Designing a minibinder against a DUF1573 domain

The surface this binder covers is made mostly of two stretches of strand and their neighboring loops, on a DUF1573 domain-containing protein from a Desulfobacteraceae bacterium. It offers exposed backbone for hydrogen bonding, hydrophobic side chains and several positive charges.

Target sequence: MLPGGEGGITLKVDTRGYSGRVHKSATVYSNDPRSKSRLITLEAFIRPLISIAPAVVYLEGKTGHIVKTSVEIKGKRGRELTLEPVHFDLQDKVVYTLEEIEPGIKYTVHFSNVQDLSGTSFGLLRLKTNYPEKPEVSIRIRCRFGP

Starting binder, 94 residues: QNPPYPFKAYDLYDLDDDDDDDDDEELKEFLKEARKLLKKAKKNKNAVYKLTLKAKDGEEIFVSAPVYADVKLIKEVTLKVEDGTVTLTVKFKQ

Modelled complex:
């Protein structure tokens, strides 16, 4: 017997930070001998308006080492995308640059840590876009450096 | 919002137009699999629900929600998107 509140089953899928396939399922058992079990599935395919890959940046290593990584940002085909950084809260720990790989189509954000970075830090890079539906996108950054 | 009427076992929305051919092979595979599930459900008289939803931020979400239960036992099916969450609710008759 599944907890369903008002005699129902609810499946939830968080789409934020995902693209492509997600899946959830549940089996419901009944007191009715004529229908002992029921399978409920939710399959979804998520296609974001602006693709950000990866959506979370990890900079991890030993203090004293420099780690570099990048994020690709692409807009909708046939629709010019512009990006403008408007907020970054790791400026004393992480350096970034925004590069236009294909004008209006494809961008790369390059990240690297500062030389002496130690400990765990979290931050955010926010960029303004020209898309009315998605006026802002974010890249989350996690740093973990130590001995 | 939620649909205004109960879904029947064979009452599926067509997927959105395939214009542009988006070059998204993973989406094409997902849609092909969803069509196979529809055929199987019709043969077995089970419910399969397919919808395309758009979020406020222009995100497209293609949903295939097979419900393997006698359609006579289903009271209500609701599928919605709120704040980046897809919610499927199935209520059964007592």
């Amino acid at each position: 017997m599944l907890p369903g509140g008002e005699g129902g089953i609810t499946l939830k899928v968080d789409t934020r930070g995902y693209s492509g396939r997600v899946h959830k399922s549940a089996t419901v058992y009944s007191n009715d001998p004529r229908s002992k079990s029921r399978l409920i599935t939710l399959e979804a395919f998520i296609r974001p308006l602006i693709s950000i890959a990866p959506a979370v940046v990890y900079l991890e290593g030993k203090t004293g080492h420099i780690v570099k990584t990048s994020v690709e940002i692409k807009g909708k085909r046939g629709r010019e995308l512009t990006l403008e950084p408007v907020h970054f809260d790791l400026q004393d720990k992480v350096v970034y640059t925004l590069e236009e790989i294909e004008p209006g189509i494809k961008y790369t954000v390059h990240f690297s840590n500062v030389q002496d970075l130690s400990g765990t830090s979290f931050g955010l890079l926010r960029l303004k876009t020209n898309y009315p539906e998605k006026p802002e996108v974010s890249i989350r950054i996690r740093c973990r450096f130590g001995p | 919002q939620n649909p205004p009427y109960p879904f029947k076992a064979y009452d599926l929305y067509d997927l959105d137009d395939d214009d542009d051919d988006d070059d998204d092979e993973e989406l094409k595979e997902f849609l092909k699999e969803a069509r196979k599930l529809l055929k199987k459900a019709k043969k077995n008289k089970n419910a399969v629900y397919k919808l395309t939803l758009k979020a406020k931020d222009g995100e497209e979400i293609f949903v295939s929600a097979p419900v393997y239960a006698d359609v006579k036992l289903i009271k209500e099916v609701t599928l919605k998107v709120e704040d980046g969450t897809v919610t499927l609710t199935v209520k059964f008759k007592q």

The binder's strand 2 pairs with target L39 to R47, strand 4 and the loop before it follow target G7 to T15, and helix 1 rests on target F45. All structures here are computed, as is every verdict on whether binding rises, falls or holds; nothing is measured. Each trial mutates the running best, initially the starting binder, and mutations always refer to binder residues.

Problem 1. Binder L27 in helix 1 lies against target F45 and R47, while G58 in strand 2 grazes target L49 and E133. What does L27R+G58V do?

Solution. The modelled interaction gets much weaker, and no reliable complex emerges. Arginine may be repelled by target R47, or valine may not fit where glycine does. Both mutations are dropped.

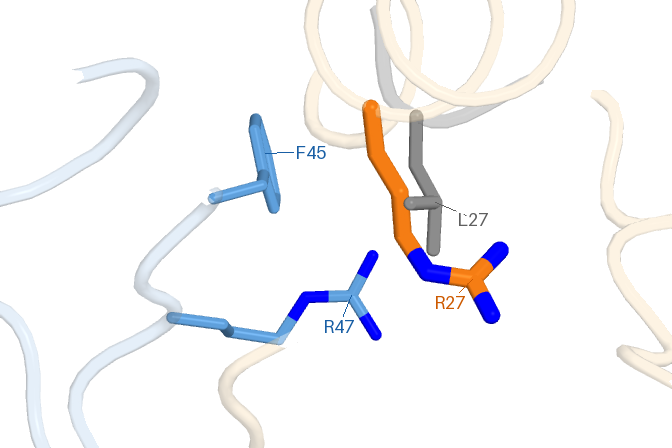
L27R near target F45 and R47, with the old side chain gray, the new one orange and target residues blue. The close-ups each come from a single predicted structure, whose polar contacts are dashed; some don't hold up in repeat predictions, and the text doesn't count them.

Problem 2. Binder F30 in helix 1 touches target R21, E43, A44 and F45, and F92 in strand 4 rests on target R38 and I40. How does F30M+F92Y fare?

Solution. It ranks lower and is discarded. M30 reaches the same partners, but Y92 keeps only its backbone bond to target G7. The lost packing may matter, as may exchanging a rigid ring for flexible methionine.

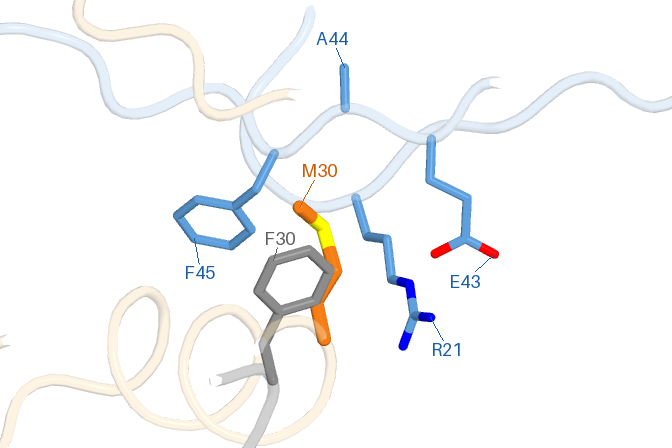
F30M with target R21, E43, A44 and F45.

Problem 3. Binder E60 in strand 2 holds target R47 through backbone pairing and a salt bridge. What follows from F30L+E60Q, which also replaces the ring lying on target F45?

Solution. Predicted binding weakens sharply, so neither mutation stays. The binder cannot be placed with confidence. Glutamine lacks the charge for a salt bridge and leucine offers less flat surface, so either could be responsible.

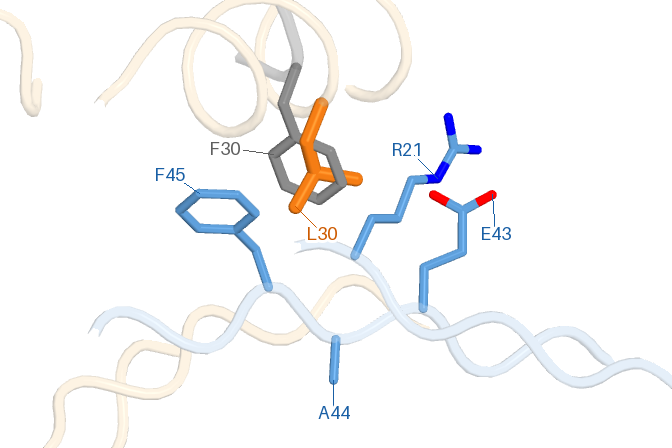
F30L beside target R21, E43, A44 and F45.

Problem 4. Consider F30Y+F92L, at the binder rings that meet target F45 and target I40, respectively. Which way does the prediction move?

Solution. The modelled interaction gets weaker, and the starting binder stands. Y30 gains a hydrogen bond to the backbone of target E43, but L92 no longer rests on target R38 or I40. The new bond apparently cannot offset the other changes.

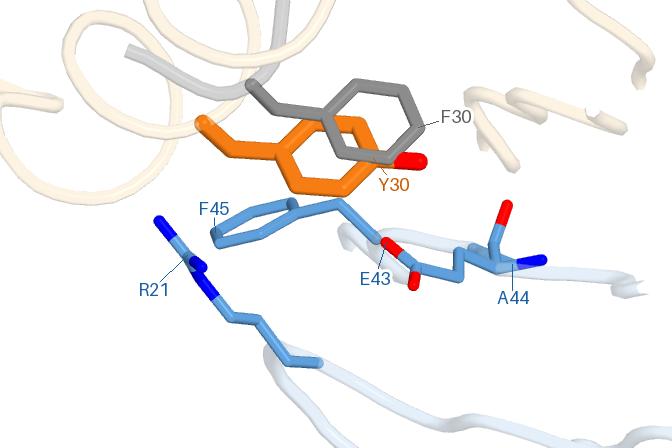
F30Y among target R21, E43, A44 and F45.

Problem 5. Binder loop residue D57 forms a salt bridge with target K134, and F62 in strand 2 leans on target R47. What about D57W+F62H?

Solution. Predicted binding is about unchanged, and the pair is not adopted. W57 only skims target L49 and E133, while H62 retains the backbone pairing with target F45. The lost salt bridge and packing both seem dispensable here.

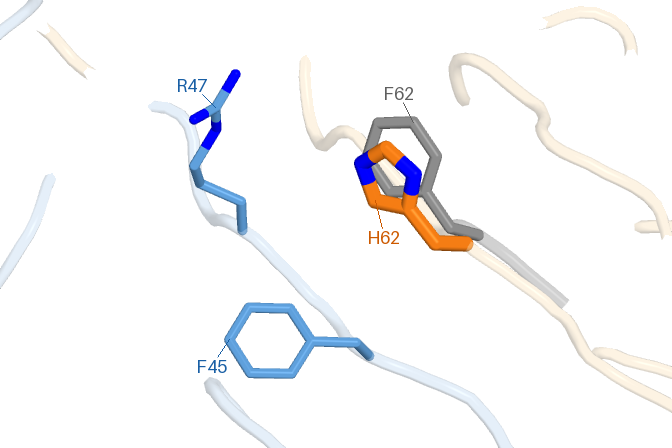
F62H with target F45 and R47.

Problem 6. Binder L88 in strand 4 contacts target L42, and F30 covers target F45. What happens with F30K+L88K?

Solution. The design ranks far lower, yields no dependable binding geometry, and is dropped. Both lysines bring charge to hydrophobic contacts, where shedding water is probably costly, and K30 would also sit near the positive target R21.

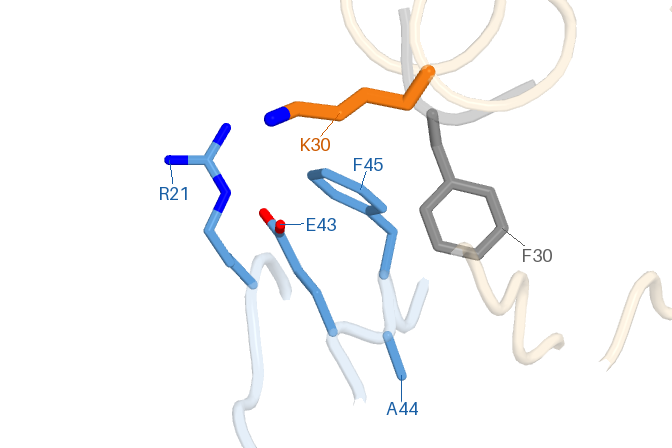
F30K near target R21, E43, A44 and F45.

Problem 7. Binder E59 in strand 2 lies against target I46 and P48, and V86 in strand 4 against target L42. How does E59Y+V86I compare?

Solution. It is predicted to weaken binding greatly and is set aside. Both side chains grow, so crowding is plausible, but without a trustworthy model of the complex the cause stays uncertain.

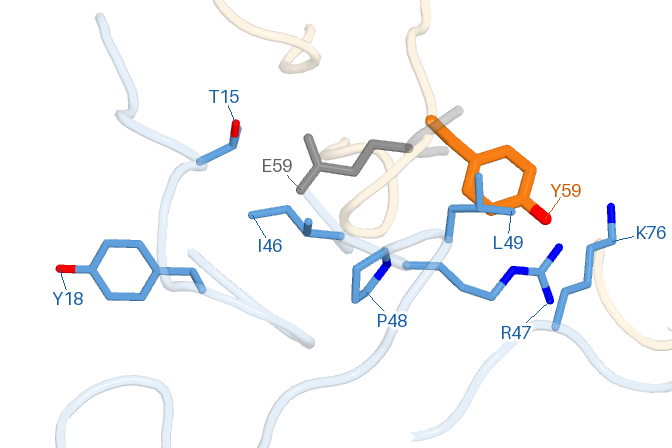
E59Y laid onto the earlier design's pose, with target T15, Y18, I46, R47, P48, L49 and K76.

Problem 8. Binder L79 in strand 3 just brushes target L42, whereas F30 sits on the patch around target F45. What comes of F30L+L79I?

Solution. The modelled interaction becomes far weaker, again with no clear placement, and the pair is discarded. F30L has now accompanied two large losses, which casts suspicion on it, although it is never tested alone.

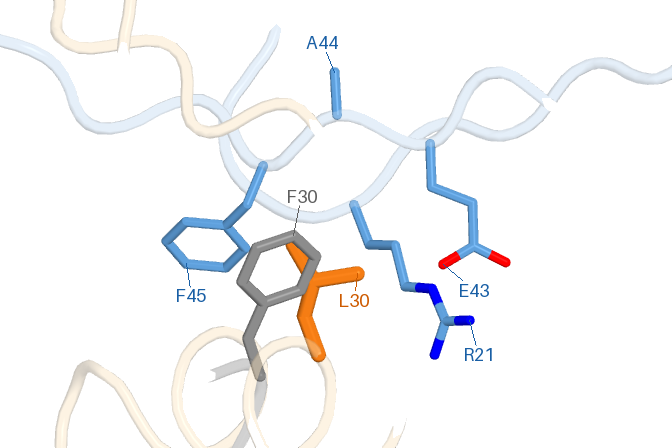
F30L shown with target R21, E43, A44 and F45.

Problem 9. Binder P66 in strand 2 touches and hydrogen-bonds to target T41, and loop residue G84 bonds to target T15. What does P66I+G84N do?

Solution. It is predicted to strengthen binding and becomes the running best. N84 keeps the bonds to target T15 and adds a hydrogen bond and packing with target R16. I66 retains only backbone pairing with target T41. Asparagine's extra reach may help, as may removing a proline from a strand; the trial cannot separate them.

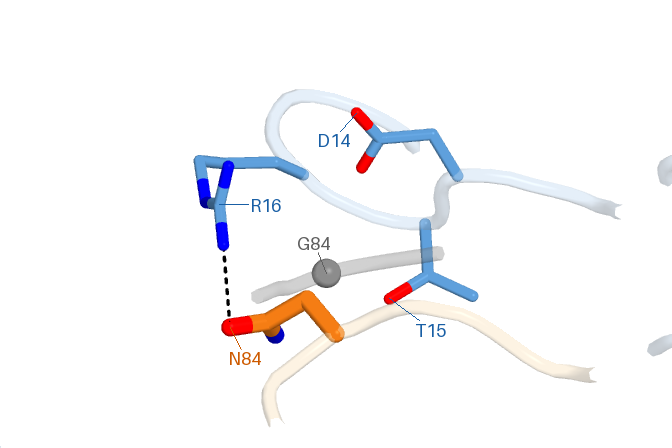
G84N with target D14, T15 and R16.

Problem 10. In helix 1, binder L27 now rests on target F45, and E29 lies at the fringe of target R21. What is the effect of L27I+E29S?

Solution. The variant ranks lower and is not kept. I27 reaches target R47 as well as F45, and S29 hydrogen-bonds to target R21, but binder E59, F62 and F92 each lose a contact. Both new residues favor helices less than the old ones, which may unsettle the fit.

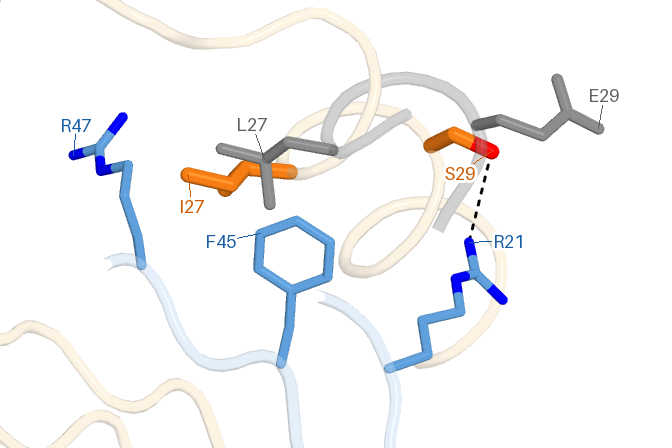
L27I and E29S with target R21, F45 and R47.

Problem 11. Binder S64 in strand 2 pairs with the backbone of target E43, and L88 now touches target L11 and L42. Where does S64R+L88Y land?

Solution. The modelled interaction gets stronger, making this the running best. Y88 spreads across target L11, I40, T41 and L42, and R64 forms a salt bridge with target E43, though close to the like charge of target R21. The ring plausibly fills hydrophobic space between the two target strands, but the credit is shared.

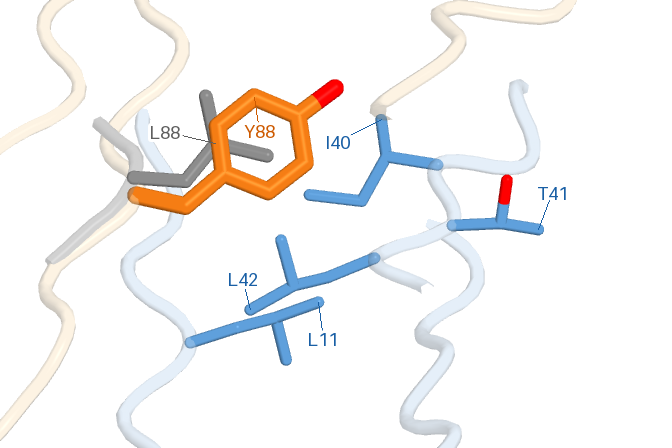
L88Y with target L11, I40, T41 and L42.

Problem 12. Binder A65 in strand 2 scarcely reaches target T41 and L42, and loop residue L73 scarcely reaches target S35 and R38. What does A65V+L73F bring?

Solution. Predicted binding weakens, and both are dropped. V65 now presses on target L42 and F73 on target R38, so the contacts do not explain the loss.

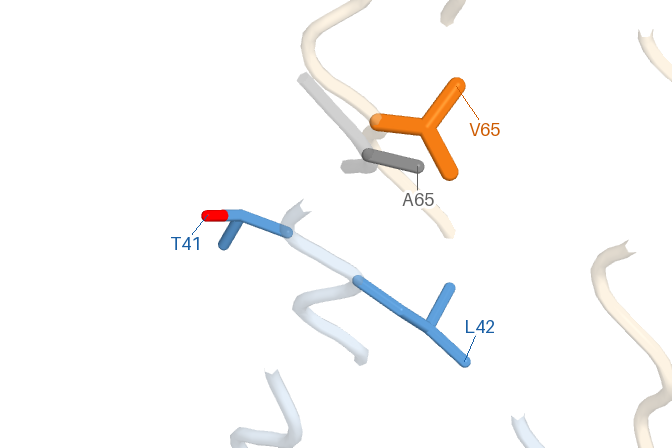
A65V beside target T41 and L42.

Problem 13. Binder V90 in strand 4 pairs with target I9 and touches target I40, while G58 grazes target L49 and E133. How does G58V+V90I fare?

Solution. It ranks much lower and is discarded. I90 keeps the same contacts. V58 meets target I46, while neighboring binder E59 loses its hold on target I46 and P48. With G58V present in two large losses, this spot may need glycine's smallness or flexibility.

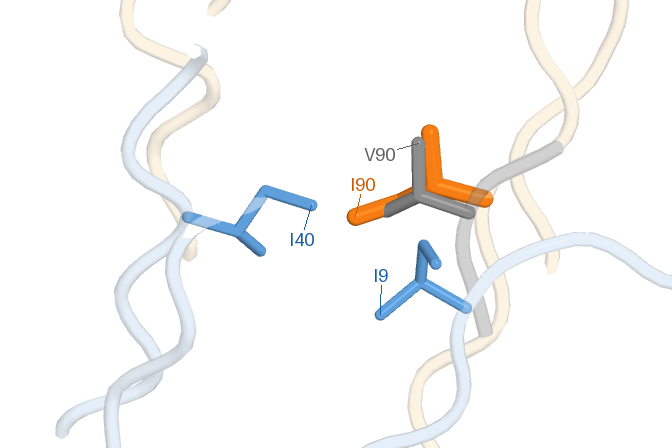
V90I with target I9 and I40.

Problem 14. In the running best, binder L27 touches target F45 and R47, and I66 pairs with the backbone of target T41. What about L27M+I66T?

Solution. The modelled interaction holds roughly steady, so the running best stays. Both new residues reproduce the old contacts. Methionine seems an adequate hydrophobic substitute, and position 66 appears to work through its backbone, accepting either strand-friendly side chain.

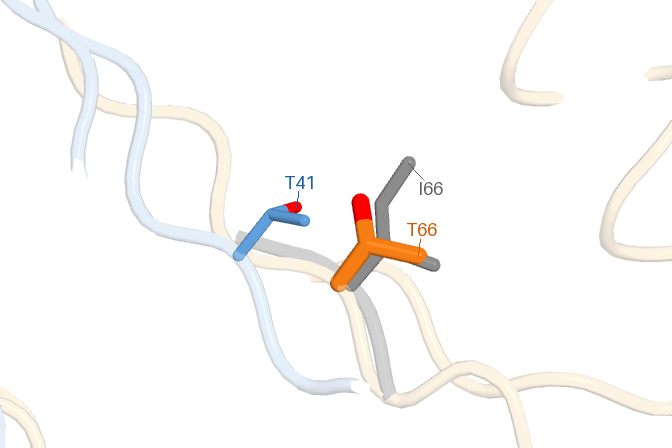
I66T next to target T41.

Problem 15. Binder E26 in helix 1 lies on target F45, and Y88 spans target L11, I40, T41 and L42. What follows from E26D+Y88L?

Solution. The pair is predicted to weaken binding and is dropped. D26 still touches target F45, but L88 packs against target L42 alone. That supports a role for the broad ring, though aspartate's poorer fit to a helix may contribute.

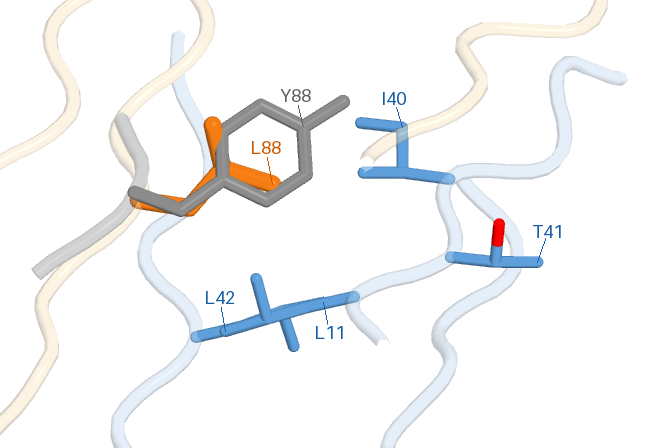
Y88L with target L11, I40, T41 and L42.

Problem 16. Binder loop residues K56 and D57 both skim target E133, with D57 also near target L49 and K134. What does K56L+D57Y do?

Solution. The modelled interaction gets much weaker, and neither is retained. L56 finds no lasting partner, Y57 only brushes target E133, and binder E59 and F62 lose contacts. Since tryptophan was tolerated at 57 in an earlier design, bulk there is an incomplete explanation; the two changes may reshape the loop.

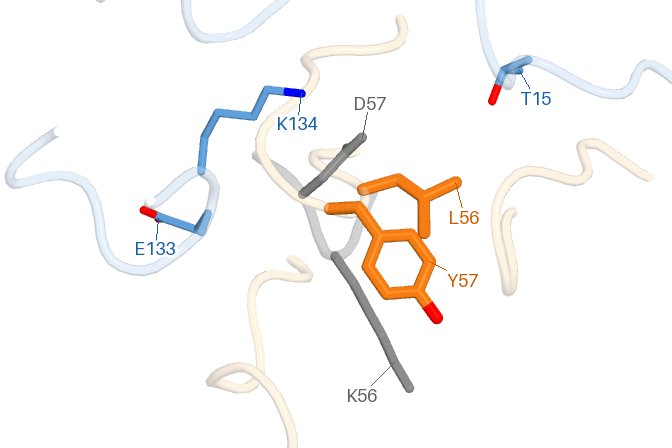
D57Y and K56L with target T15, E133 and K134.

Problem 17. Binder E33 in helix 1 forms a salt bridge with target R21, and E59 hydrogen-bonds to target T15 while touching target I46 and P48. How does E33R+E59T compare?

Solution. It ranks higher and becomes the running best. The contacts hardly explain this: R33 faces the like charge of target R21, T59 keeps only target P48, and binder R64 loses its salt bridge to target E43. Binder D22 does gain one with target R47, and R64 no longer crowds target R21. Threonine's preference for strands may also help.

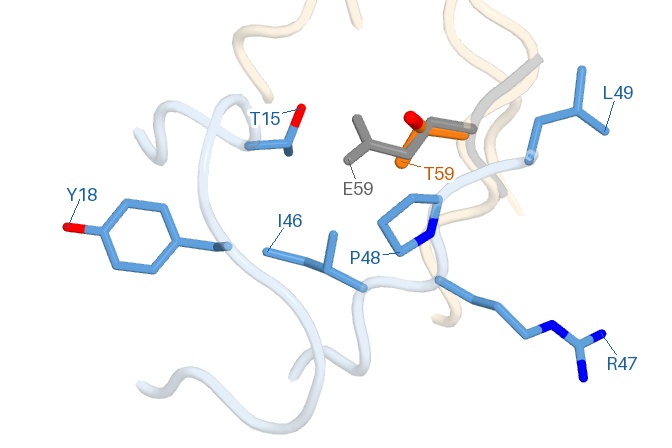
E59T with target T15, Y18, I46, R47, P48 and L49.

Problem 18. Binder R64 now meets target E43 only through backbone pairing, and E26 still lies on target F45. What comes of E26D+R64K?

Solution. Predicted binding gets weaker, and the pair is set aside. D26 keeps its contact and K64 adds packing on target E43, so no lost contact accounts for it. E26D has accompanied two losses, making it a suspect without clearing lysine.

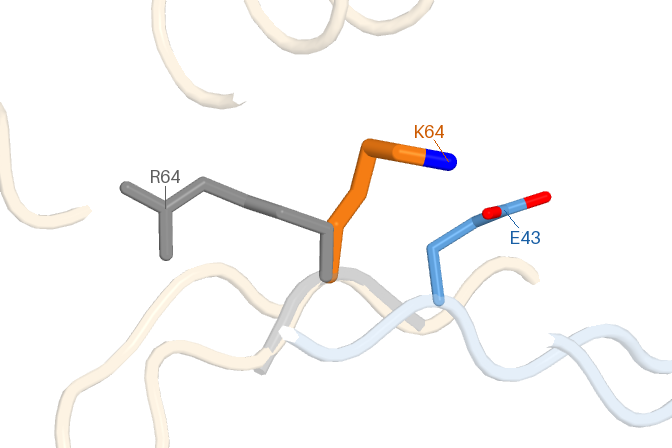
R64K beside target E43.

The overall best is the design from trial 17. It carries E33R+E59T+S64R+P66I+G84N+L88Y, ranks far higher than the start, and has a confidently predicted interface.

Its sequence: QNPPYPFKAYDLYDLDDDDDDDDDEELKEFLKRARKLLKKAKKNKNAVYKLTLKAKDGTEIFVRAIVYADVKLIKEVTLKVEDNTVTYTVKFKQ

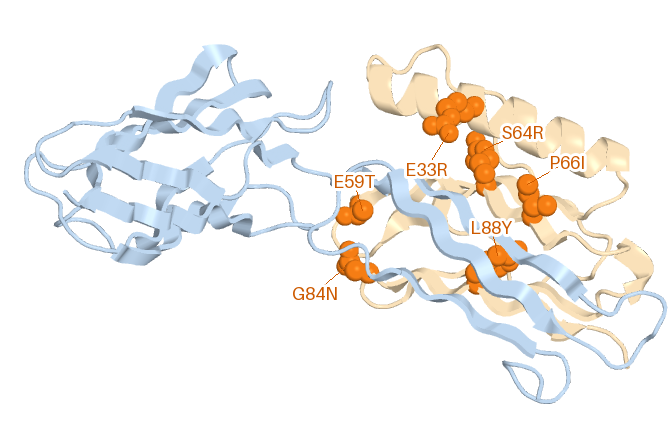
The whole final complex, with the target pale blue, the binder pale orange and side chains that differ from the start as orange spheres.

What does this target want? The predictions favor two binder strands paired with its backbone, through positions 60, 62, 64, 66 and 68 on one side and 84, 86, 88, 90 and 92 on the other. They favor a broad aromatic at 88 over target L11, I40 and L42, phenylalanine at 30 and 92, and leucine or methionine at 27 against target F45. The best design also offers acids at 22 and 60 to target R47, asparagine at 84 to target T15 and R16, strand-friendly residues at 59 and 66, and arginines at 33 and 64 whose contribution is unclear.

Because mutations come in pairs, the warnings are inferences. The predictions argue against positive charge at binder positions 27, 30 and 88, valine at 58, tyrosine at 59, aspartate at 26, and hydrophobic replacements at both 56 and 57. Above all, they favor preserving strand pairing and hydrophobic coverage, since an added contact or salt bridge is no guarantee of stronger modelled binding.